Student: How does a binder fit a site crowded with arginines and lysines while also covering the nonpolar side chains between them? The target is an arthropod protein-tyrosine sulfotransferase.

Target sequence: MWRMVRRYLPHAVVGAVMLVLIYRAHHPCQDAVQRPFRKHMTSDNTGALHNYDRNEPMIFIGGMPRSGTTLARAMLDAHPDIRCGEETRVVPRILQMRQQWKRSAKESLRLQEAGVTDEVLDEAIASFILDIVVNHGQPASRLCNKDPFTLKSATYLSKLFPNAKFLFMVRDGRATVHSIISRKVSVSY

Starting minibinder, 88 residues: MKTFREVRRLLKIKELEGILYLPTPLGGFDIWRDERNYELIVQVPLDSDPGAREEVARLLREAGLEFEVEEDKEYYFFWVPGVDPFAD

Here is the predicted structure of the unmutated complex.
Amino acid sequence: MWRMVRRYLPHAVVGAVMLVLIYRAHHPCQDAVQRPFRKHMTSDNTGALHNYDRNEPMIFIGGMPRSGTTLARAMLDAHPDIRCGEETRVVPRILQMRQQWKRSAKESLRLQEAGVTDEVLDEAIASFILDIVVNHGQPASRLCNKDPFTLKSATYLSKLFPNAKFLFMVRDGRATVHSIISRKVSVSY
Amino acid sequence: MKTFREVRRLLKIKELEGILYLPTPLGGFDIWRDERNYELIVQVPLDSDPGAREEVARLLREAGLEFEVEEDKEYYFFWVPGVDPFAD
Repeated sequence: MWRMVRRYLPHAVVGAVMLVLIYRAHHPCQDAVQRPFRKHMTSDNTGALHNYDRNEPMIFIGGMPRSGTTLARAMLDAHPDIRCGEETRVVPRILQMRQQWKRSAKESLRLQEAGVTDEVLDEAIASFILDIVVNHGQPASRLCNKDPFTLKSATYLSKLFPNAKFLFMVRDGRATVHSIISRKVSVSY
Repeated sequence: MKTFREVRRLLKIKELEGILYLPTPLGGFDIWRDERNYELIVQVPLDSDPGAREEVARLLREAGLEFEVEEDKEYYFFWVPGVDPFAD
């Protein structure tokens, strides 16, 4: 009764495996490191949905203690197309926690042993920062974050957010806009 | 006045991803260089290990550095005058 089914089943399995192998051979790039960033969604005042990802061209304002970043934030918030909002306080805290882990050989080893690789950790931190910055205030064409000490991590933030811009506040409220993608600058404040 | 190179050696200041920090058994604490006032600033989160403030103070004293401590809502700042951040 089942003799015909038994005879064809091995050939069907081999055929399916061959098709999977052929498919994988023709589509190797689908598993490459060029996956799109994770999409985030929010709604505006009209109820329309907007997507966000790590390509968001965010502005980060910062500087050393007592460098006048509050005034710069207020000036940018006055622009009709820009929203900075209040200091989040949690964005610099997650960045500091990550720095503590990376500075410790013991903690770094424990993270790797747990499978929390740099790739896993960076994606989680990027998602955390993105969701906070996008959703803690009103929607705008250009989003801004003003947590002053976040700029210590500008090199790392440029890795997380390739289109980020950095506004470094210097003496007398003067500011310089930098993109560090084209040049790594070791600027100690 | 001391040079930053001297202070870096005394405190064993390290750098990771462009961030200068003071290594301690209780964690690494970020350092700012204030070129305007010839100062270093050690920034210690208030939610660090409970002993962190005293450990940073101890390290600065052992290095022969004078300092003033300021606290805001989230951090201690150790203001270390008499350091030339340009001199290496």

Tutor: The structures here are computed, and every binding outcome is a prediction drawn from them, with nothing measured. At the start, binder Trp32, Tyr75, Phe77 and Trp79 cover a patch around target Pro65 and Phe149. Binder Glu17, Asp30, Asp47, Glu70 and Glu74 form salt bridges with target Arg98, Arg103, Arg93, Arg66 and Arg89, respectively.

Student: Does the substitution p.Ile19Phe make this a better binder?

Tutor: No, it is predicted to be far worse. Binder Ile19, on strand 2, rests against target Gln99 and Lys152. With phenylalanine, no reliable binding arrangement emerges, perhaps because a rigid ring cannot fit the space that isoleucine fills.

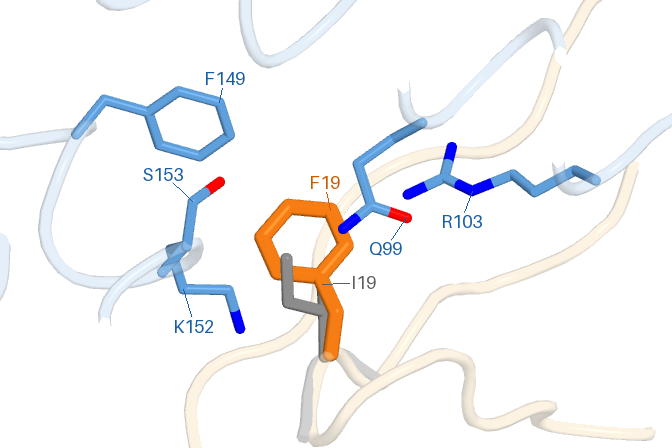
Binder p.Ile19Phe, with the old side chain gray, the new one orange, and target residues including Gln99 and Lys152 blue. Throughout, dashed lines are the polar contacts of just the one model drawn; the text goes by what most predictions agree on, which may be fewer bonds.

Student: What is the predicted binding consequence of p.Ile41Met?

Tutor: None. On strand 4, binder Ile41 grazes target Pro65, and methionine only brushes Met64 and Pro65. Binder Trp79 trades target Arg66 for Met64 and Arg171, while binder Trp32 loses target Pro65. These shifts may cancel out, and the starting design remains the running best.

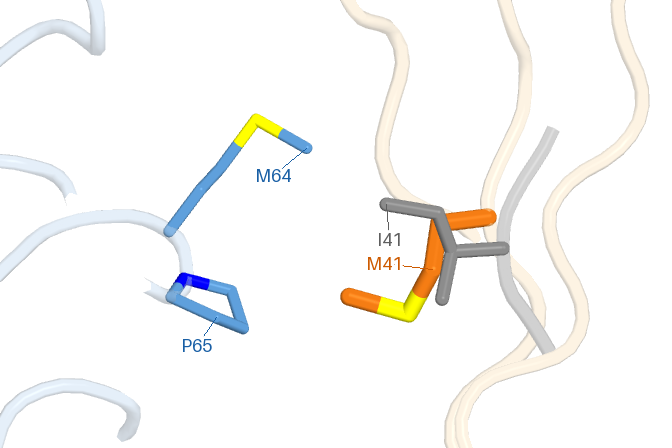
Binder p.Ile41Met beside target Met64 and Pro65.

Student: In which direction does p.Glu70Gln push binding?

Tutor: Nowhere; predicted binding stays about level. Binder Glu70, on strand 5, gives up its salt bridge to target Arg66, and glutamine keeps only a faint contact. The charge itself therefore seems dispensable. The substitution is not kept.

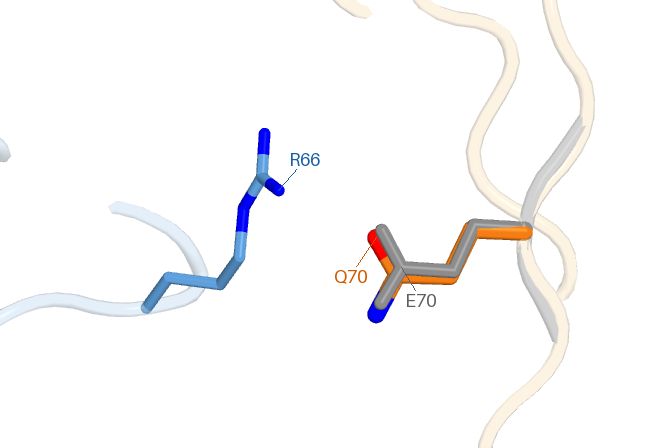
Binder p.Glu70Gln near target Arg66, with the old binder overlaid on the new pose.

Student: Does binding survive p.Asp47Ser intact?

Tutor: Yes, essentially intact in the prediction. This binder loop position loses its salt bridge to target Arg93, and serine finds no lasting partner. Binder Glu74 picks up that arginine, which may compensate. With no net gain, Asp47 stays.

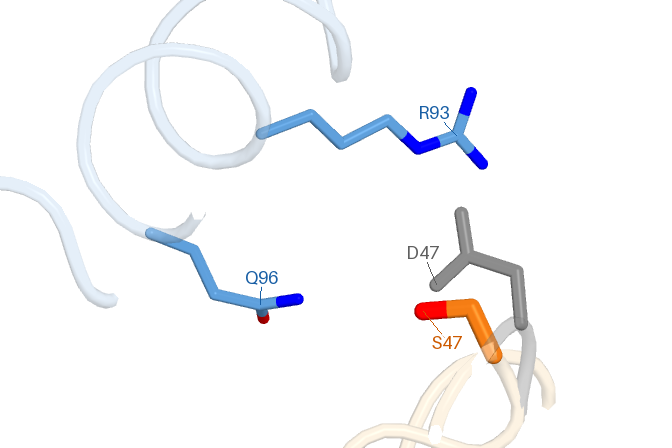
Binder p.Asp47Ser with target Arg93 and Gln96.

Student: Does p.Glu70Val make this a weaker binder?

Tutor: Yes, it is expected to be much weaker. Where binder Glu70 pairs with target Arg66, valine leaves no convincing complex. Since neutral glutamine is tolerated, the likelier problem is valine's short, branched, nonpolar side chain.

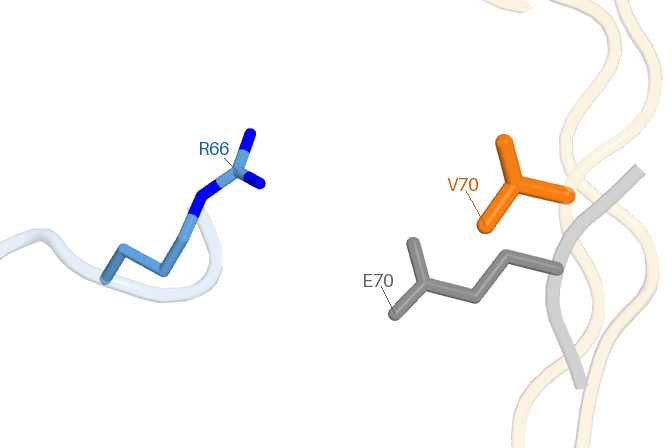
Binder p.Glu70Val with target Arg66.

Student: Does p.Glu70Ala retain, exceed or fall short of the binding of the running best?

Tutor: It falls far short in the prediction, again without a dependable pose. Alanine is unbranched, so branching cannot be the whole explanation. Glutamate and glutamine share length and a polar tip, which may be what the binder needs opposite target Arg66.

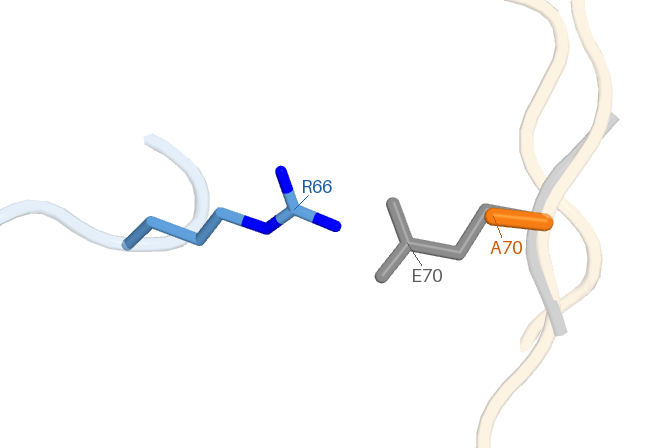
Binder p.Glu70Ala overlaid on the earlier pose, near target Arg66.

Student: Does p.Asp34Tyr improve the binder?

Tutor: No, predicted binding is worse. On strand 3, binder Asp34 lies against target Met64. Tyrosine keeps that contact, adds packing and a hydrogen bond with target Arg171, and pairs backbones with target Tyr189. Elsewhere, target Arg93 passes from binder Asp47 to Glu74, and binder Trp79 loses target Pro65. The local gains may come at the expense of the wider fit.

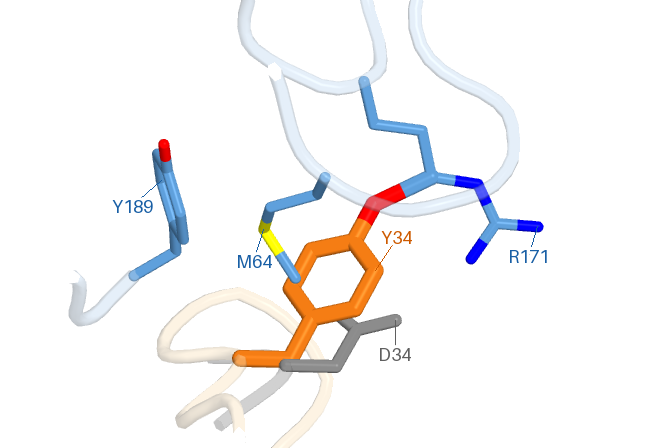
Binder p.Asp34Tyr among target Met64, Arg171 and Tyr189.

Student: How would you sum up the effect of p.Tyr75Arg on binding?

Tutor: A steep predicted decline. Binder Tyr75, on strand 6, leans on target Phe149, whereas the arginine design cannot be placed with confidence. Losing an aromatic partner and adding positive charge at a basic site could both contribute.

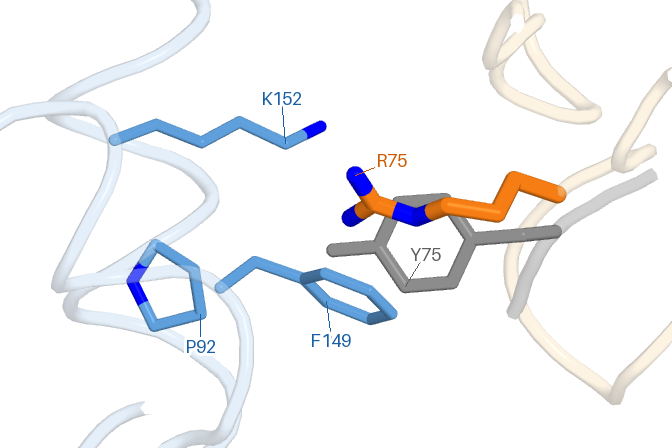
Binder p.Tyr75Arg with target Pro92, Phe149 and Lys152.

Student: Which way does p.Asp72Glu move binding?

Tutor: Upward in the prediction, making this the running best. Binder Asp72, on strand 5, has no persistent target contact, while glutamate, one methylene longer, just reaches target Pro65 and Arg66. Neighboring binder Lys73 gains a salt bridge to target Glu87, though it also nears the like charge of target Lys146. The benefit may be partly indirect.

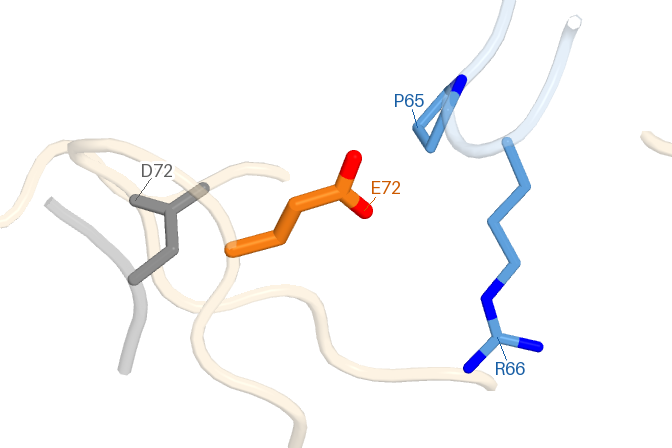
Binder p.Asp72Glu beside target Pro65 and Arg66.

Student: With Glu72 carried forward, does binding survive p.Glu74Asp?

Tutor: Yes, and it is predicted to improve. In its binder loop, Glu74 lies against target Arg89 and Arg93 but forms a salt bridge only with Arg89. Aspartate bridges to both, suggesting that the shorter chain positions its charge better. The running best now carries Glu72 and Asp74.

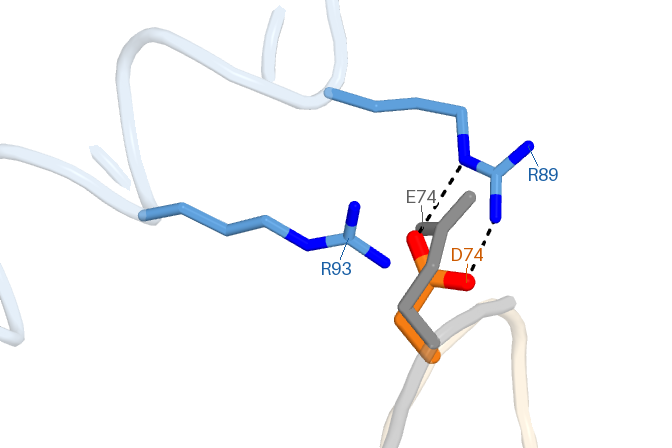
Binder p.Glu74Asp with target Arg89 and Arg93.

Student: Does p.Tyr21Asp/p.Ile41Phe weaken the binder?

Tutor: Yes, greatly, according to the prediction. In the running best, binder Tyr21 on strand 2 contacts target Arg103, and binder Ile41 now sits against target Pro65. The new design has no trustworthy pose. Lost packing at 21 or crowding at 41 could be responsible, but neither substitution appears alone.

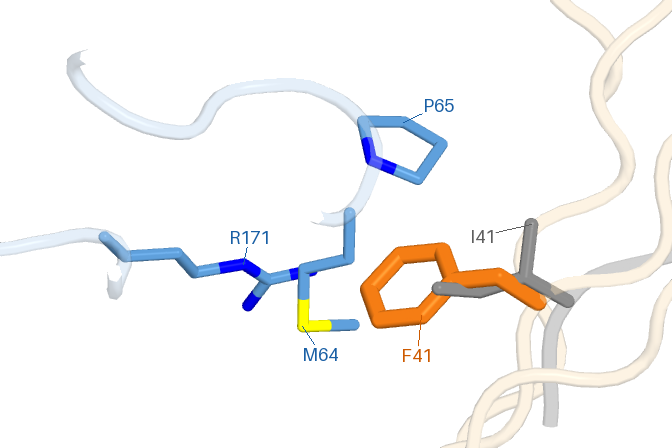
Binder p.Ile41Phe overlaid on the earlier pose, with target Met64, Pro65 and Arg171.

Student: Does p.Phe77Tyr match, beat or trail the running best?

Tutor: It trails far behind in predicted binding. Either ring on binder strand 6 contacts target Pro65 and Phe149, but with tyrosine the pose shifts. Binder Tyr75 loses the hydrogen bond and packing it has with target Gln96 in the running best, and binder Trp79 leaves target Pro65. The added hydroxyl seems hard to accommodate on this nonpolar patch.

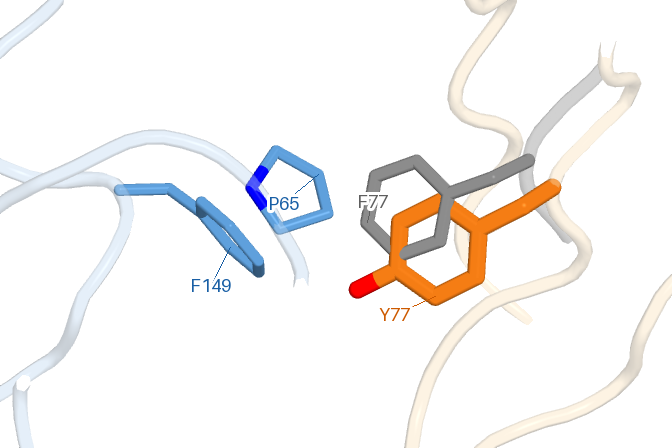
Binder p.Phe77Tyr beside target Pro65 and Phe149.

Student: Does p.Phe29Trp/p.Glu39Tyr give a better binder?

Tutor: No, the prediction is far worse, with no well-defined complex. Binder Phe29 on strand 3 only skims target Arg103, while binder Glu39 on strand 4 forms a salt bridge with target Arg171. Added bulk or lost charge might matter, and their effects cannot be separated.

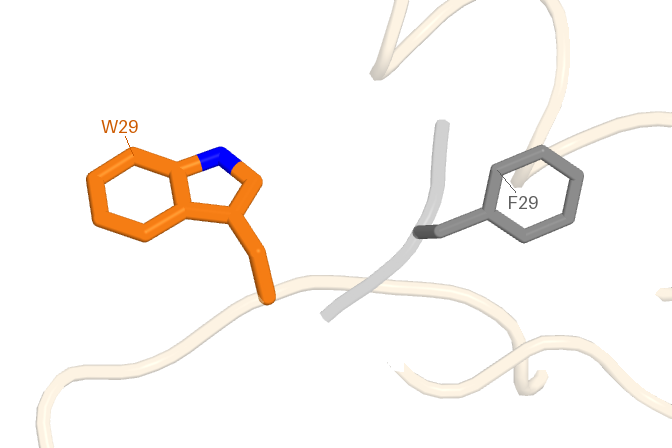
Binder p.Phe29Trp overlaid on the earlier pose, with no target residue close enough to draw.

Student: Briefly, what is the binding consequence of p.Pro45Phe/p.Phe77Trp?

Tutor: A large computed decline. Binder Pro45, on strand 4, lightly touches target Gln96, whereas phenylalanine packs against Pro92, Gln96 and Phe149. Binder Trp77 still meets target Pro65 and Phe149. However, binder Tyr75 loses target Gln96, and binder Lys73 loses its bridge to target Glu87 and approaches the positive Arg89. Either larger side chain may displace its neighbors.

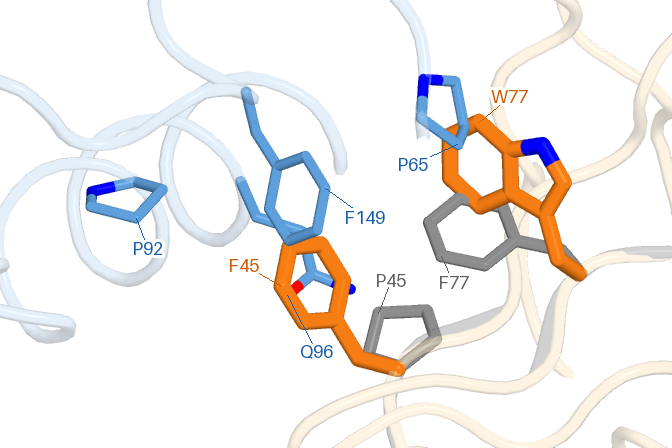
Binder p.Pro45Phe/p.Phe77Trp among target Pro65, Pro92, Gln96 and Phe149.

Student: In which direction does p.Ile31Tyr take binding?

Tutor: Sharply downward in the prediction. Binder Ile31, on strand 3, makes a backbone hydrogen bond with target Lys152, and the tyrosine design finds no reliable placement. Tyrosine offers the same backbone, so that contact does not explain the loss.

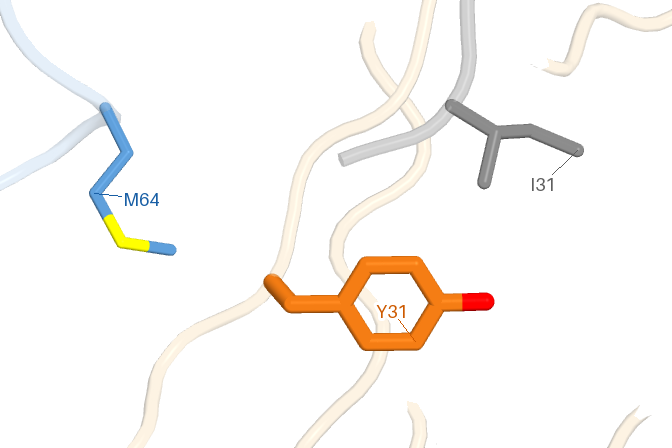
Binder p.Ile31Tyr overlaid on the earlier pose, near target Met64.

Student: Does binding come through p.Gly27Tyr intact?

Tutor: No, it is predicted to weaken severely. Binder Gly27, also on strand 3, just brushes target Gln100, and with tyrosine the pose is uncertain. The position may require glycine's small size or its backbone freedom.

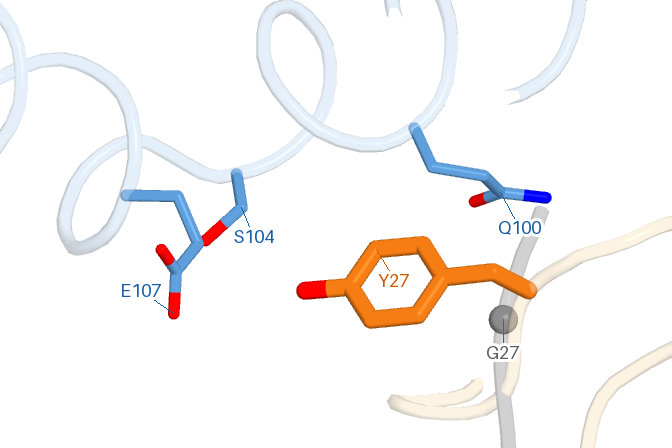
Binder p.Gly27Tyr overlaid on the earlier pose, with target Gln100, Ser104 and Glu107.

Student: Is p.Glu70Asp/p.Phe77Tyr a weaker binder?

Tutor: Yes, far weaker as modeled. Binder Asp70 keeps the salt bridge to target Arg66, and binder Glu72 joins it. But binder Tyr77 holds target Pro65 without Phe149, binder Ile41 loses target Pro65, and binder Tyr75 loses target Gln96. Since p.Phe77Tyr is very damaging alone, it could account for this result, leaving the effect of Asp70 unresolved.

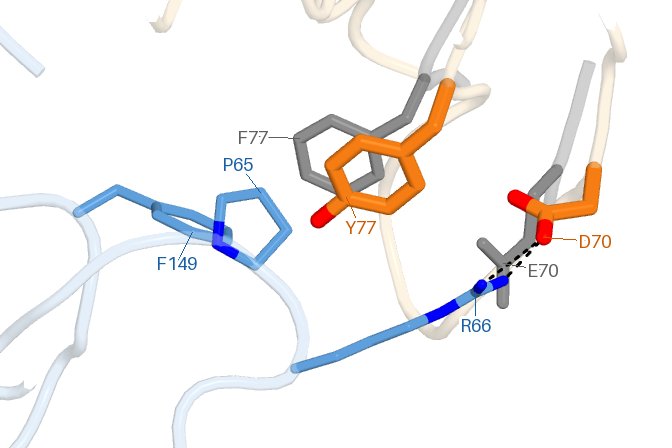
Binder p.Glu70Asp/p.Phe77Tyr with target Pro65, Arg66 and Phe149.

Student: Does p.Asp30Asn/p.Trp79Tyr retain, exceed or fall short of the binding of the running best?

Tutor: It exceeds it in the prediction, and both substitutions are kept. On strand 3, binder Asn30 replaces the salt bridge to target Arg103 with hydrogen bonds to Gln99 and Arg103, still resting on Lys152. On strand 6, binder Tyr79 contacts target Arg66 and Arg171, where tryptophan contacts Pro65 and Arg66. Binder Pro45 settles against target Gln96, while binder Gln43 leaves target Phe149. An amide can both donate and accept hydrogen bonds, and a smaller ring may suit the arginines, but neither substitution can be credited alone.

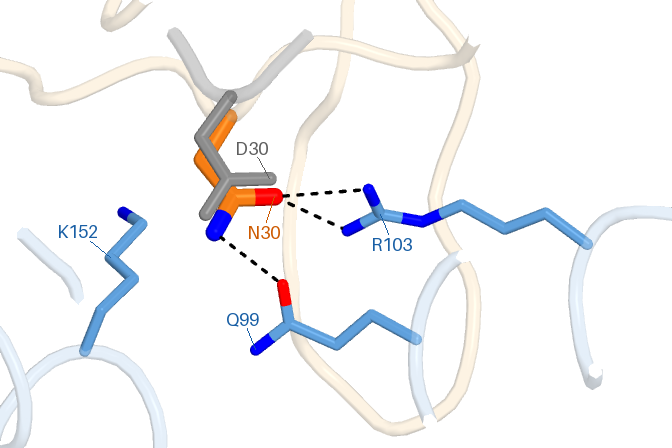
Binder p.Asp30Asn with target Gln99, Arg103 and Lys152.

Student: Which design is best overall?

Tutor: The one carrying p.Asp30Asn/p.Asp72Glu/p.Glu74Asp/p.Trp79Tyr. It is predicted to bind far better than the start, and its interface is modeled with confidence.

Final sequence: MKTFREVRRLLKIKELEGILYLPTPLGGFNIWRDERNYELIVQVPLDSDPGAREEVARLLREAGLEFEVEEEKDYYFFYVPGVDPFAD

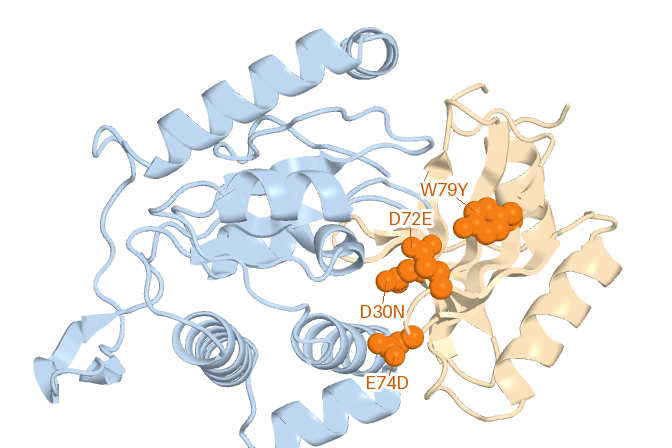
The whole final complex, with the target pale blue, the binder pale orange, and side chains that differ from the start as orange spheres.

Student: So what does this target want from a binder?

Tutor: The predictions favor a closely fitted aromatic center, with binder Trp32, Tyr75 and Phe77 over the patch formed by target Met64, Pro65 and Phe149. Beside it, they favor keeping binder Ile19 against target Gln99 and Lys152, and Gly27 and Ile31 on strand 3.

Around that center, they favor polar side chains of suitable reach: glutamate or glutamine at binder 70 and glutamate at 72 near target Arg66, and the shorter aspartate at binder 74 for target Arg89 and Arg93. Binder Asn30 and Tyr79 are favored as a pair. Basic as the site is, some salt bridges appear expendable, including those of binder Asp47 and Glu70, each removed separately.

The predictions argue against valine or alanine at binder 70, arginine at 75, even an added hydroxyl at 77, and the aromatic replacements tried at 19, 27, 31 and 34. Extra local contacts seem to be of little use when the surrounding fit suffers.